Client: What is the target, and where is the binding site?

Consultant: It is a DUF1871 family protein from Bacillaceae, possibly a single domain of it. The site spans loops and helices, combining a hydrophobic stretch with many acidic side chains and an arginine. Every structure here is computed, so each effect on binding is a prediction, not a measurement.

Client: The target sequence is: MEKGAIYTHFPQGCVLIAYKEEINMERSANNVVTKHVNNWDPELLLEMGAPDDEYEFEIERITKEISRCQDEIEVAEVIKDIFDDSFGRDFPLEECLEIAKKIWVNLHN

The starting binder, a nanobody, is: QVQLQESGGGLVQAGGSLRLSCAASGSSFSDYAMDWDRQAPGKQRELVATILRGGRTYYADSVKGRFTISRDNAKNTVYLQMNSLKPEDTAVYYCNARDFQSSRNVYSYWGQGTQVTVSS

Numbering runs sequentially along each chain, not by an antibody scheme. How do they meet?

Consultant: The binder's Asp35 and Asp37 form salt bridges with target Arg89. Its CDR2 lies against target Leu44, Glu47 and Met48, while CDR3 covers target Leu45 and Met48 through Ala50.

Client: What does Ser103Val do to the binder?

Consultant: Predicted binding is weaker. Ser103, in CDR3, has no consistent target contact, and the mutant has no reliable pose, so contacts cannot explain the drop.

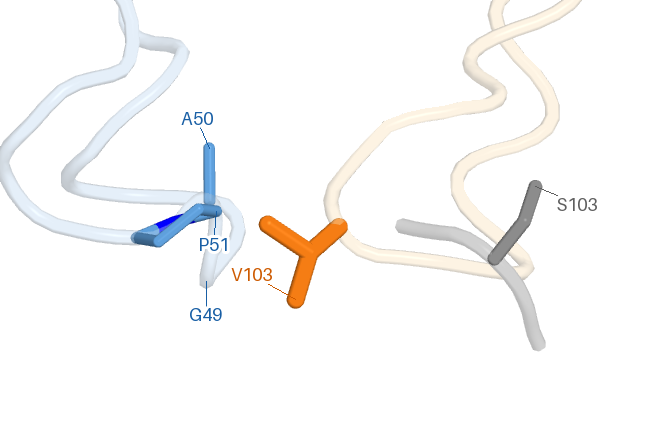
Ser103Val overlaid on the earlier pose near target Gly49, Ala50 and Pro51, with the old side chain gray, the new one orange and target residues blue. Here and below, any dashes link polar atoms that lie close in one sampled model; a bond that most other predictions lack is treated as absent in the text.

Client: And Tyr58His?

Consultant: This mutant is expected to be a stronger binder and becomes the best design so far. In CDR2, Tyr58 rests on target Leu44 and hydrogen-bonds to target Glu47. Histidine keeps both interactions and also packs against Glu47, perhaps because its smaller polar ring fits better beside the acid. Binder Gln44 loses a hydrogen bond to the target's Asp84 backbone.

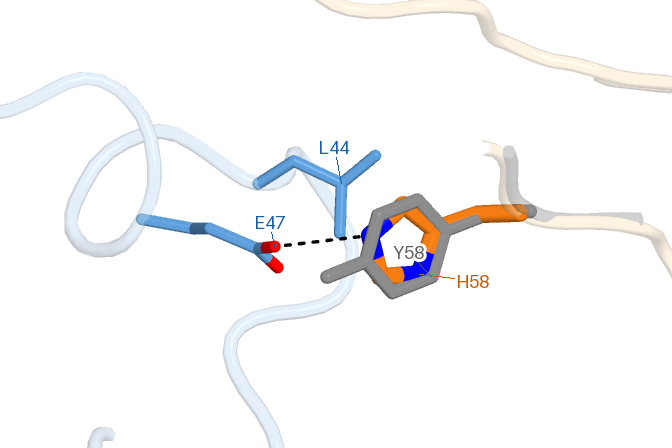
Tyr58His with target Leu44 and Glu47.

Client: Building on that, Thr50Ala + Asn96Asp + Arg104Asn?

Consultant: It is far less likely to bind, by the model, and finds no dependable pose. Previously, binder Thr50 packs on target Leu44, Asn96 grazes target Arg89, and Arg104 pairs with target Glu58. Lost packing or lost charge could each be responsible.

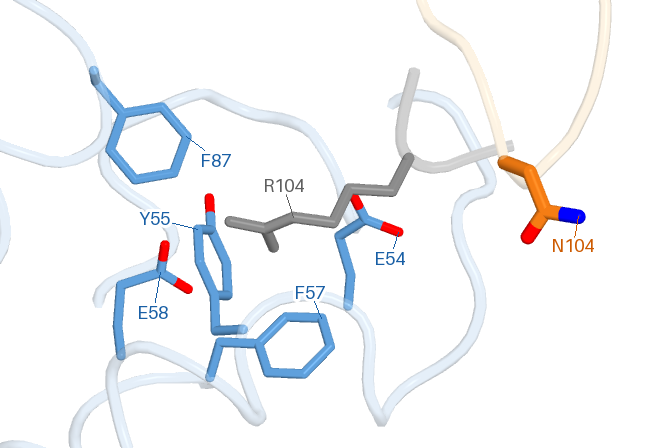
Arg104Asn overlaid on the earlier pose near target Glu54, Glu58 and Phe87.

Client: What about Arg56Glu + Asp99Tyr + Phe100Trp?

Consultant: Predicted binding is about the same, so none is kept. In CDR2, Glu56 replaces a salt bridge to target Glu47 with like charges side by side. In CDR3, Tyr99 brushes target Met48, where aspartate makes no contact. Trp100 reaches target Pro51 but leaves Met48, as does binder Leu52. Gains and losses may cancel.

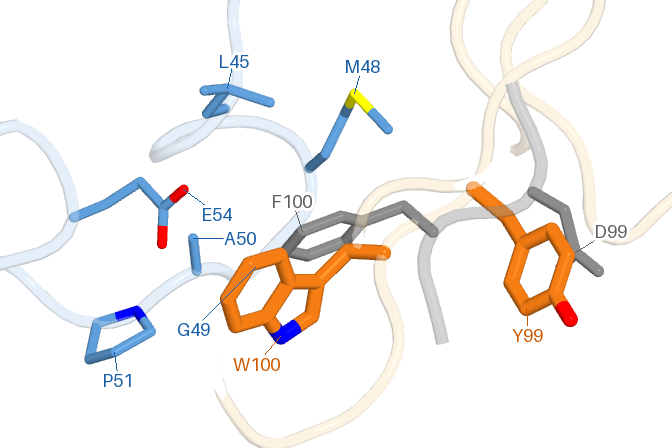
Phe100Trp and Asp99Tyr near target Met48, Gly49, Ala50 and Pro51.

Client: Phe100Met by itself?

Consultant: Expected binding is essentially unchanged, and Phe100 stays. Methionine covers the same target residues, Met48, Gly49 and Ala50, suggesting this patch accepts hydrophobic bulk without needing a ring.

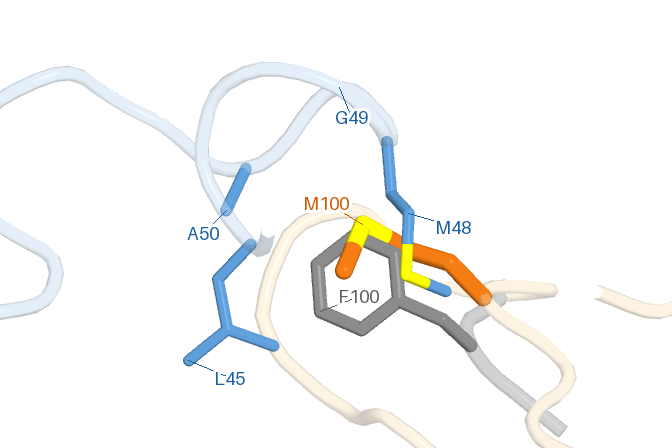
Phe100Met beside target Met48, Gly49 and Ala50.

Client: Leu52Ile + Arg98Asn + Arg104Trp?

Consultant: Predicted binding is much weaker, with no trustworthy pose. Binder Leu52 normally packs on target Glu47 and Met48, while Arg98 lies on Met48 and hydrogen-bonds to the target's Glu43 backbone. Asparagine is much shorter, and tryptophan cannot replace Arg104's salt bridge, but their effects cannot be separated.

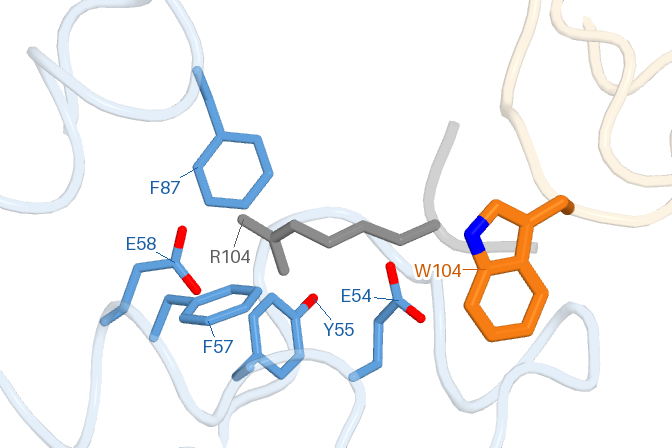
Arg104Trp overlaid on the earlier pose near target Glu54, Glu58 and Phe87.

Client: How does Asp35Phe + Leu52Arg + Arg98Lys fare?

Consultant: It is expected to be a far weaker binder, and its placement is uncertain. Phenylalanine removes a CDR1 charge partner for target Arg89, arginine puts a charge where leucine meets target Met48, and lysine may not reproduce Arg98's hydrogen bond. Any could contribute.

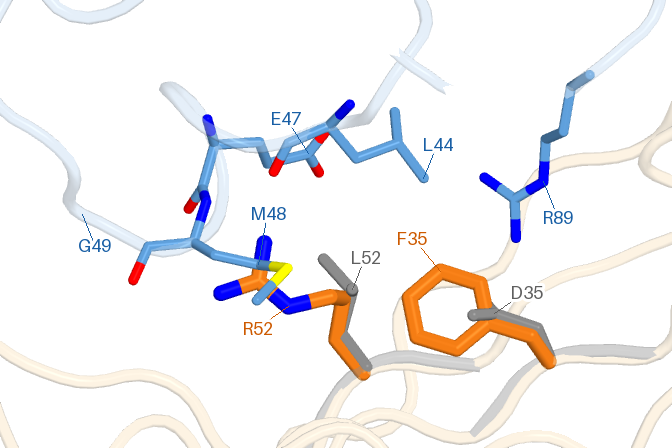
Leu52Arg and Asp35Phe overlaid on the earlier pose near target Glu47, Met48 and Arg89.

Client: And Phe29Val + His58Tyr + Tyr107Glu?

Consultant: By the model, this mutant is much less likely to bind. Binder Phe29 and Tyr107 have no lasting target contacts, and Tyr58 docks in the starting design, so contacts don't explain why no clear pose emerges. Shrinking Phe29 might disturb CDR1's shape.

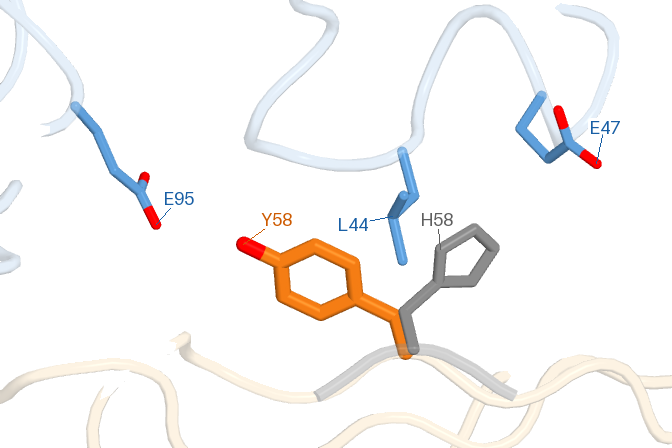
His58Tyr with target Leu44 and Glu47.

Client: What happens with Arg56Asn?

Consultant: The mutant is about as likely to bind, by the model, and is not adopted. A hydrogen bond replaces the salt bridge and packing with target Glu47, so the positive charge here seems dispensable.

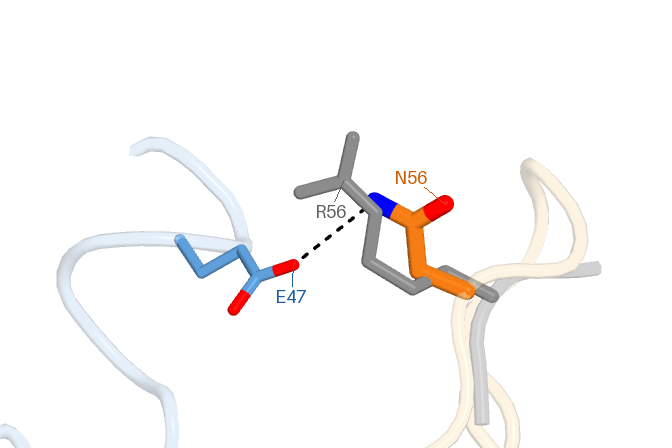
Arg56Asn beside target Glu47.

Client: Ala33Ser + His58Arg + Arg104Lys?

Consultant: Predicted binding is far weaker, and no pose is convincing. Serine adds polarity where CDR1's Ala33 touches target Met48, and arginine replaces the compact ring against target Leu44 and Glu47. Lys104 keeps the charge that pairs with target Glu58, but that does not preserve the complex in this combination.

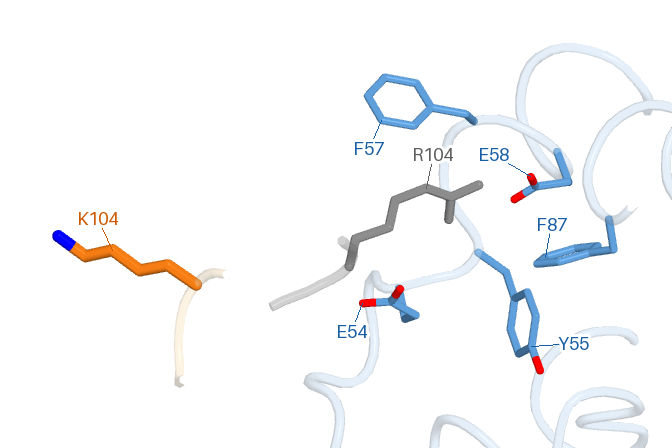
Arg104Lys overlaid on the earlier pose near target Glu54, Glu58 and Phe87.

Client: Asp35Glu + Asn96Asp + Arg98Thr?

Consultant: This is expected to be a much weaker binder, with no settled pose. Both new acids could in principle attract target Arg89, but they may crowd each other. Threonine is also probably too short for Arg98's contacts with target Glu43 and Met48.

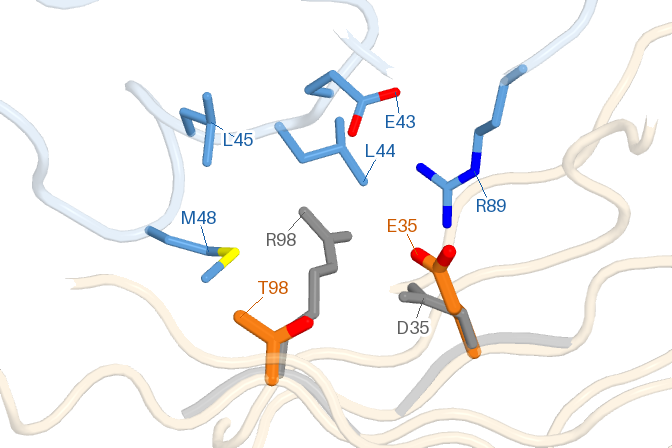
Arg98Thr and Asp35Glu overlaid on the earlier pose near target Glu43, Met48 and Arg89.

Client: What about Val106Tyr?

Consultant: Predicted binding holds about level, so Val106 remains. The larger CDR3 side chain turns a glancing touch on target Leu45 into real packing, but binder Ala33 loses target Met48, possibly offsetting it.

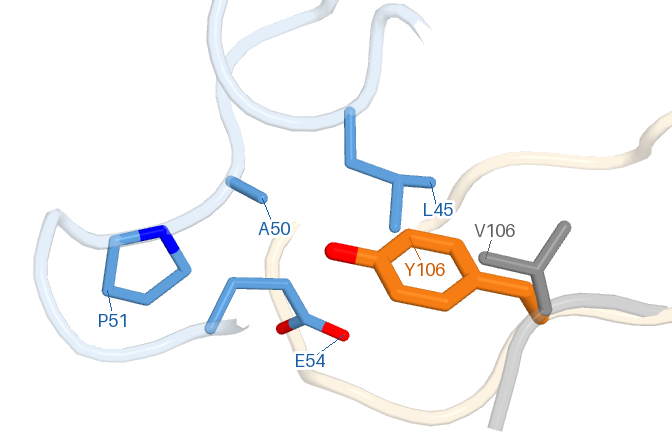
Val106Tyr near target Leu45, Ala50 and Pro51.

Client: Phe100Trp + Gln101Tyr + Ser103Val?

Consultant: Predicted binding is stronger, making this the best design so far. Trp100 keeps phenylalanine's contacts and adds target Leu45 and Pro51. Val103 now packs on Leu45 too, while position 101 still makes no steady contact. Binder Arg104 gains target Phe87, though Ala33 loses target Met48. Neither Trp100 nor Val103 helps in its earlier mutant, so the broader hydrophobic cover may depend on the combination.

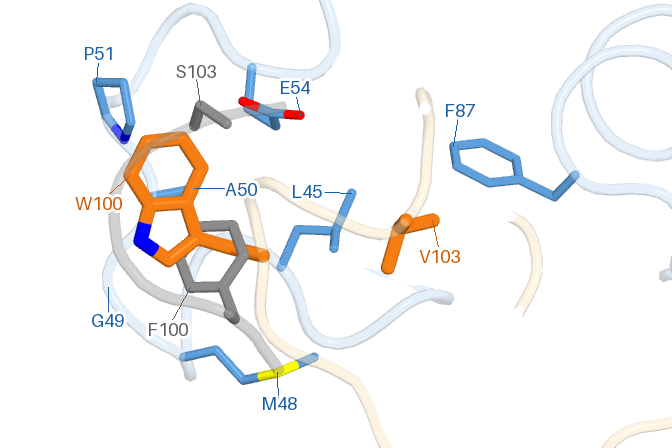
Phe100Trp and Ser103Val near target Leu45, Met48, Pro51 and Phe87.

Client: From there, Asp35Asn + Val103Leu + Arg104Glu?

Consultant: It is far less likely to bind, by the model, and lacks a reliable pose. In the best design so far, Arg104 forms salt bridges with target Glu54 and Glu58, which glutamate would probably repel. Asn35 also gives up the charge facing target Arg89, and Leu103 may fit differently on target Leu45.

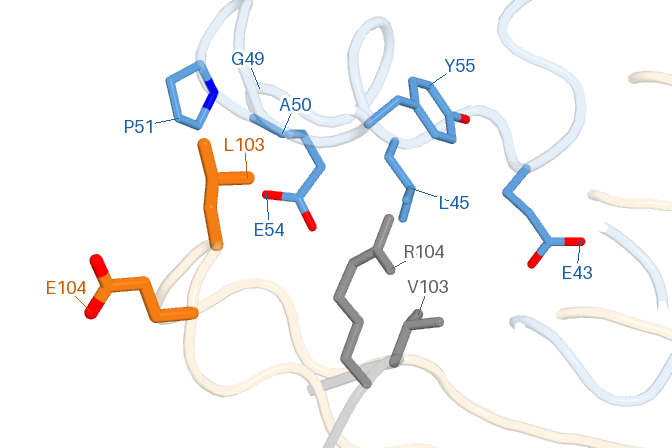
Arg104Glu and Val103Leu overlaid on the earlier pose near target Leu45 and Glu54.

Client: And Thr50Phe?

Consultant: The mutant is expected to be a weaker binder. This CDR2 position keeps target Leu44 and adds target Glu43, while binder Ala33 and Gln44 also gain contacts. More contact does not explain a loss, though a bulky ring beside an acid may be unfavorable.

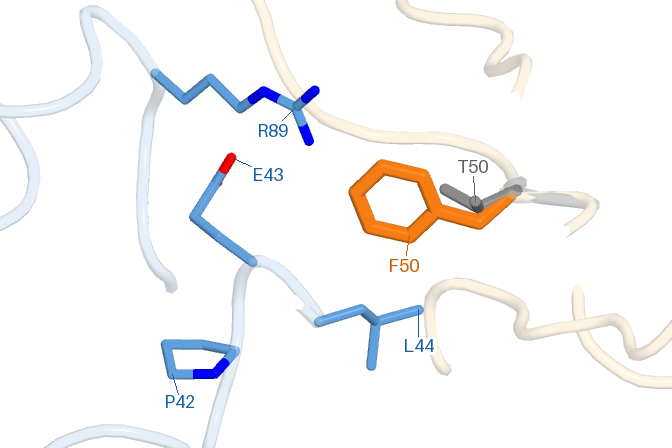
Thr50Phe near target Glu43 and Leu44.

Client: Trp100Phe + Arg104Gly + Tyr107Glu?

Consultant: Predicted binding is much weaker, and the nanobody docks differently. Its Phe100 lies on target Asp53 and Glu56, Gly104 skims target Gly4, and Glu107 hydrogen-bonds to target His9. Losing Arg104's salt bridges and tryptophan's reach plausibly unseats CDR3.

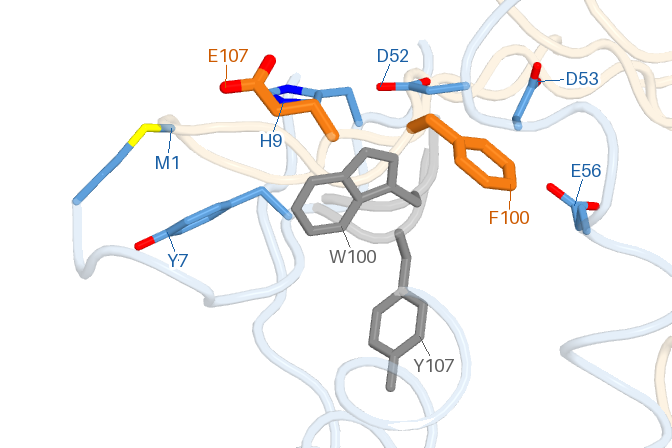
Trp100Phe and Tyr107Glu, with the old binder overlaid on the new pose, near target His9, Asp53 and Glu56.

Client: Arg56Glu + Asn105Ser + Tyr107Glu?

Consultant: This mutant is more likely to bind, by the model, and becomes the best design so far. Glu56 again trades a salt bridge for a like charge near target Glu47, and CDR3 positions 105 and 107 have no steady contact before or after. Binder Ala33 and Arg98 regain packing on target Met48, so the benefit may be indirect, and no single mutation can be credited.

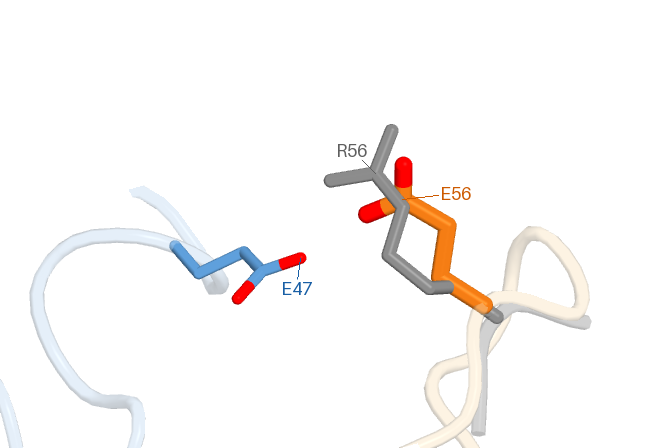
Arg56Glu beside target Glu47.

Client: Which design is best overall?

Consultant: That one, carrying Arg56Glu + Tyr58His + Phe100Trp + Gln101Tyr + Ser103Val + Asn105Ser + Tyr107Glu. Its predicted binding is far stronger than the starting design's, with moderate confidence in the interface.

Its sequence is: QVQLQESGGGLVQAGGSLRLSCAASGSSFSDYAMDWDRQAPGKQRELVATILRGGETHYADSVKGRFTISRDNAKNTVYLQMNSLKPEDTAVYYCNARDWYSVRSVESYWGQGTQVTVSS

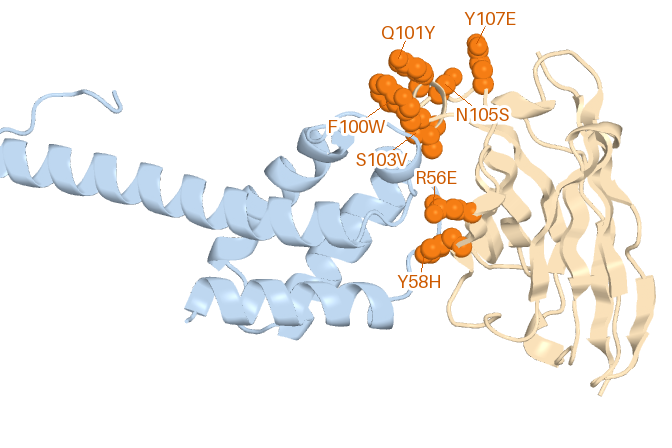
The final complex, with the target pale blue, the binder pale orange and side chains that differ from the start as orange spheres.

Client: So what does this target want from a binder?

Consultant: The predictions favor hydrophobic cover from target Leu44 to Pro51, flanked by matched charges. On the binder, that means Trp100 with Val103 over target Leu45 and its neighbors, Ala33, Leu52 and Arg98 around target Met48, and compact Thr50 and His58 against target Leu44. Binder Asp35 and Asp37 meet target Arg89, while Arg104 meets target Glu54 and Glu58. Position 56 is tolerant, even of an acid.

They disfavor phenylalanine at binder position 50 and replacing Asp35, Arg98 or Arg104. Every mutant altering one of those charged residues is predicted to bind far more weakly, although each also carries other mutations, so their individual importance remains an inference.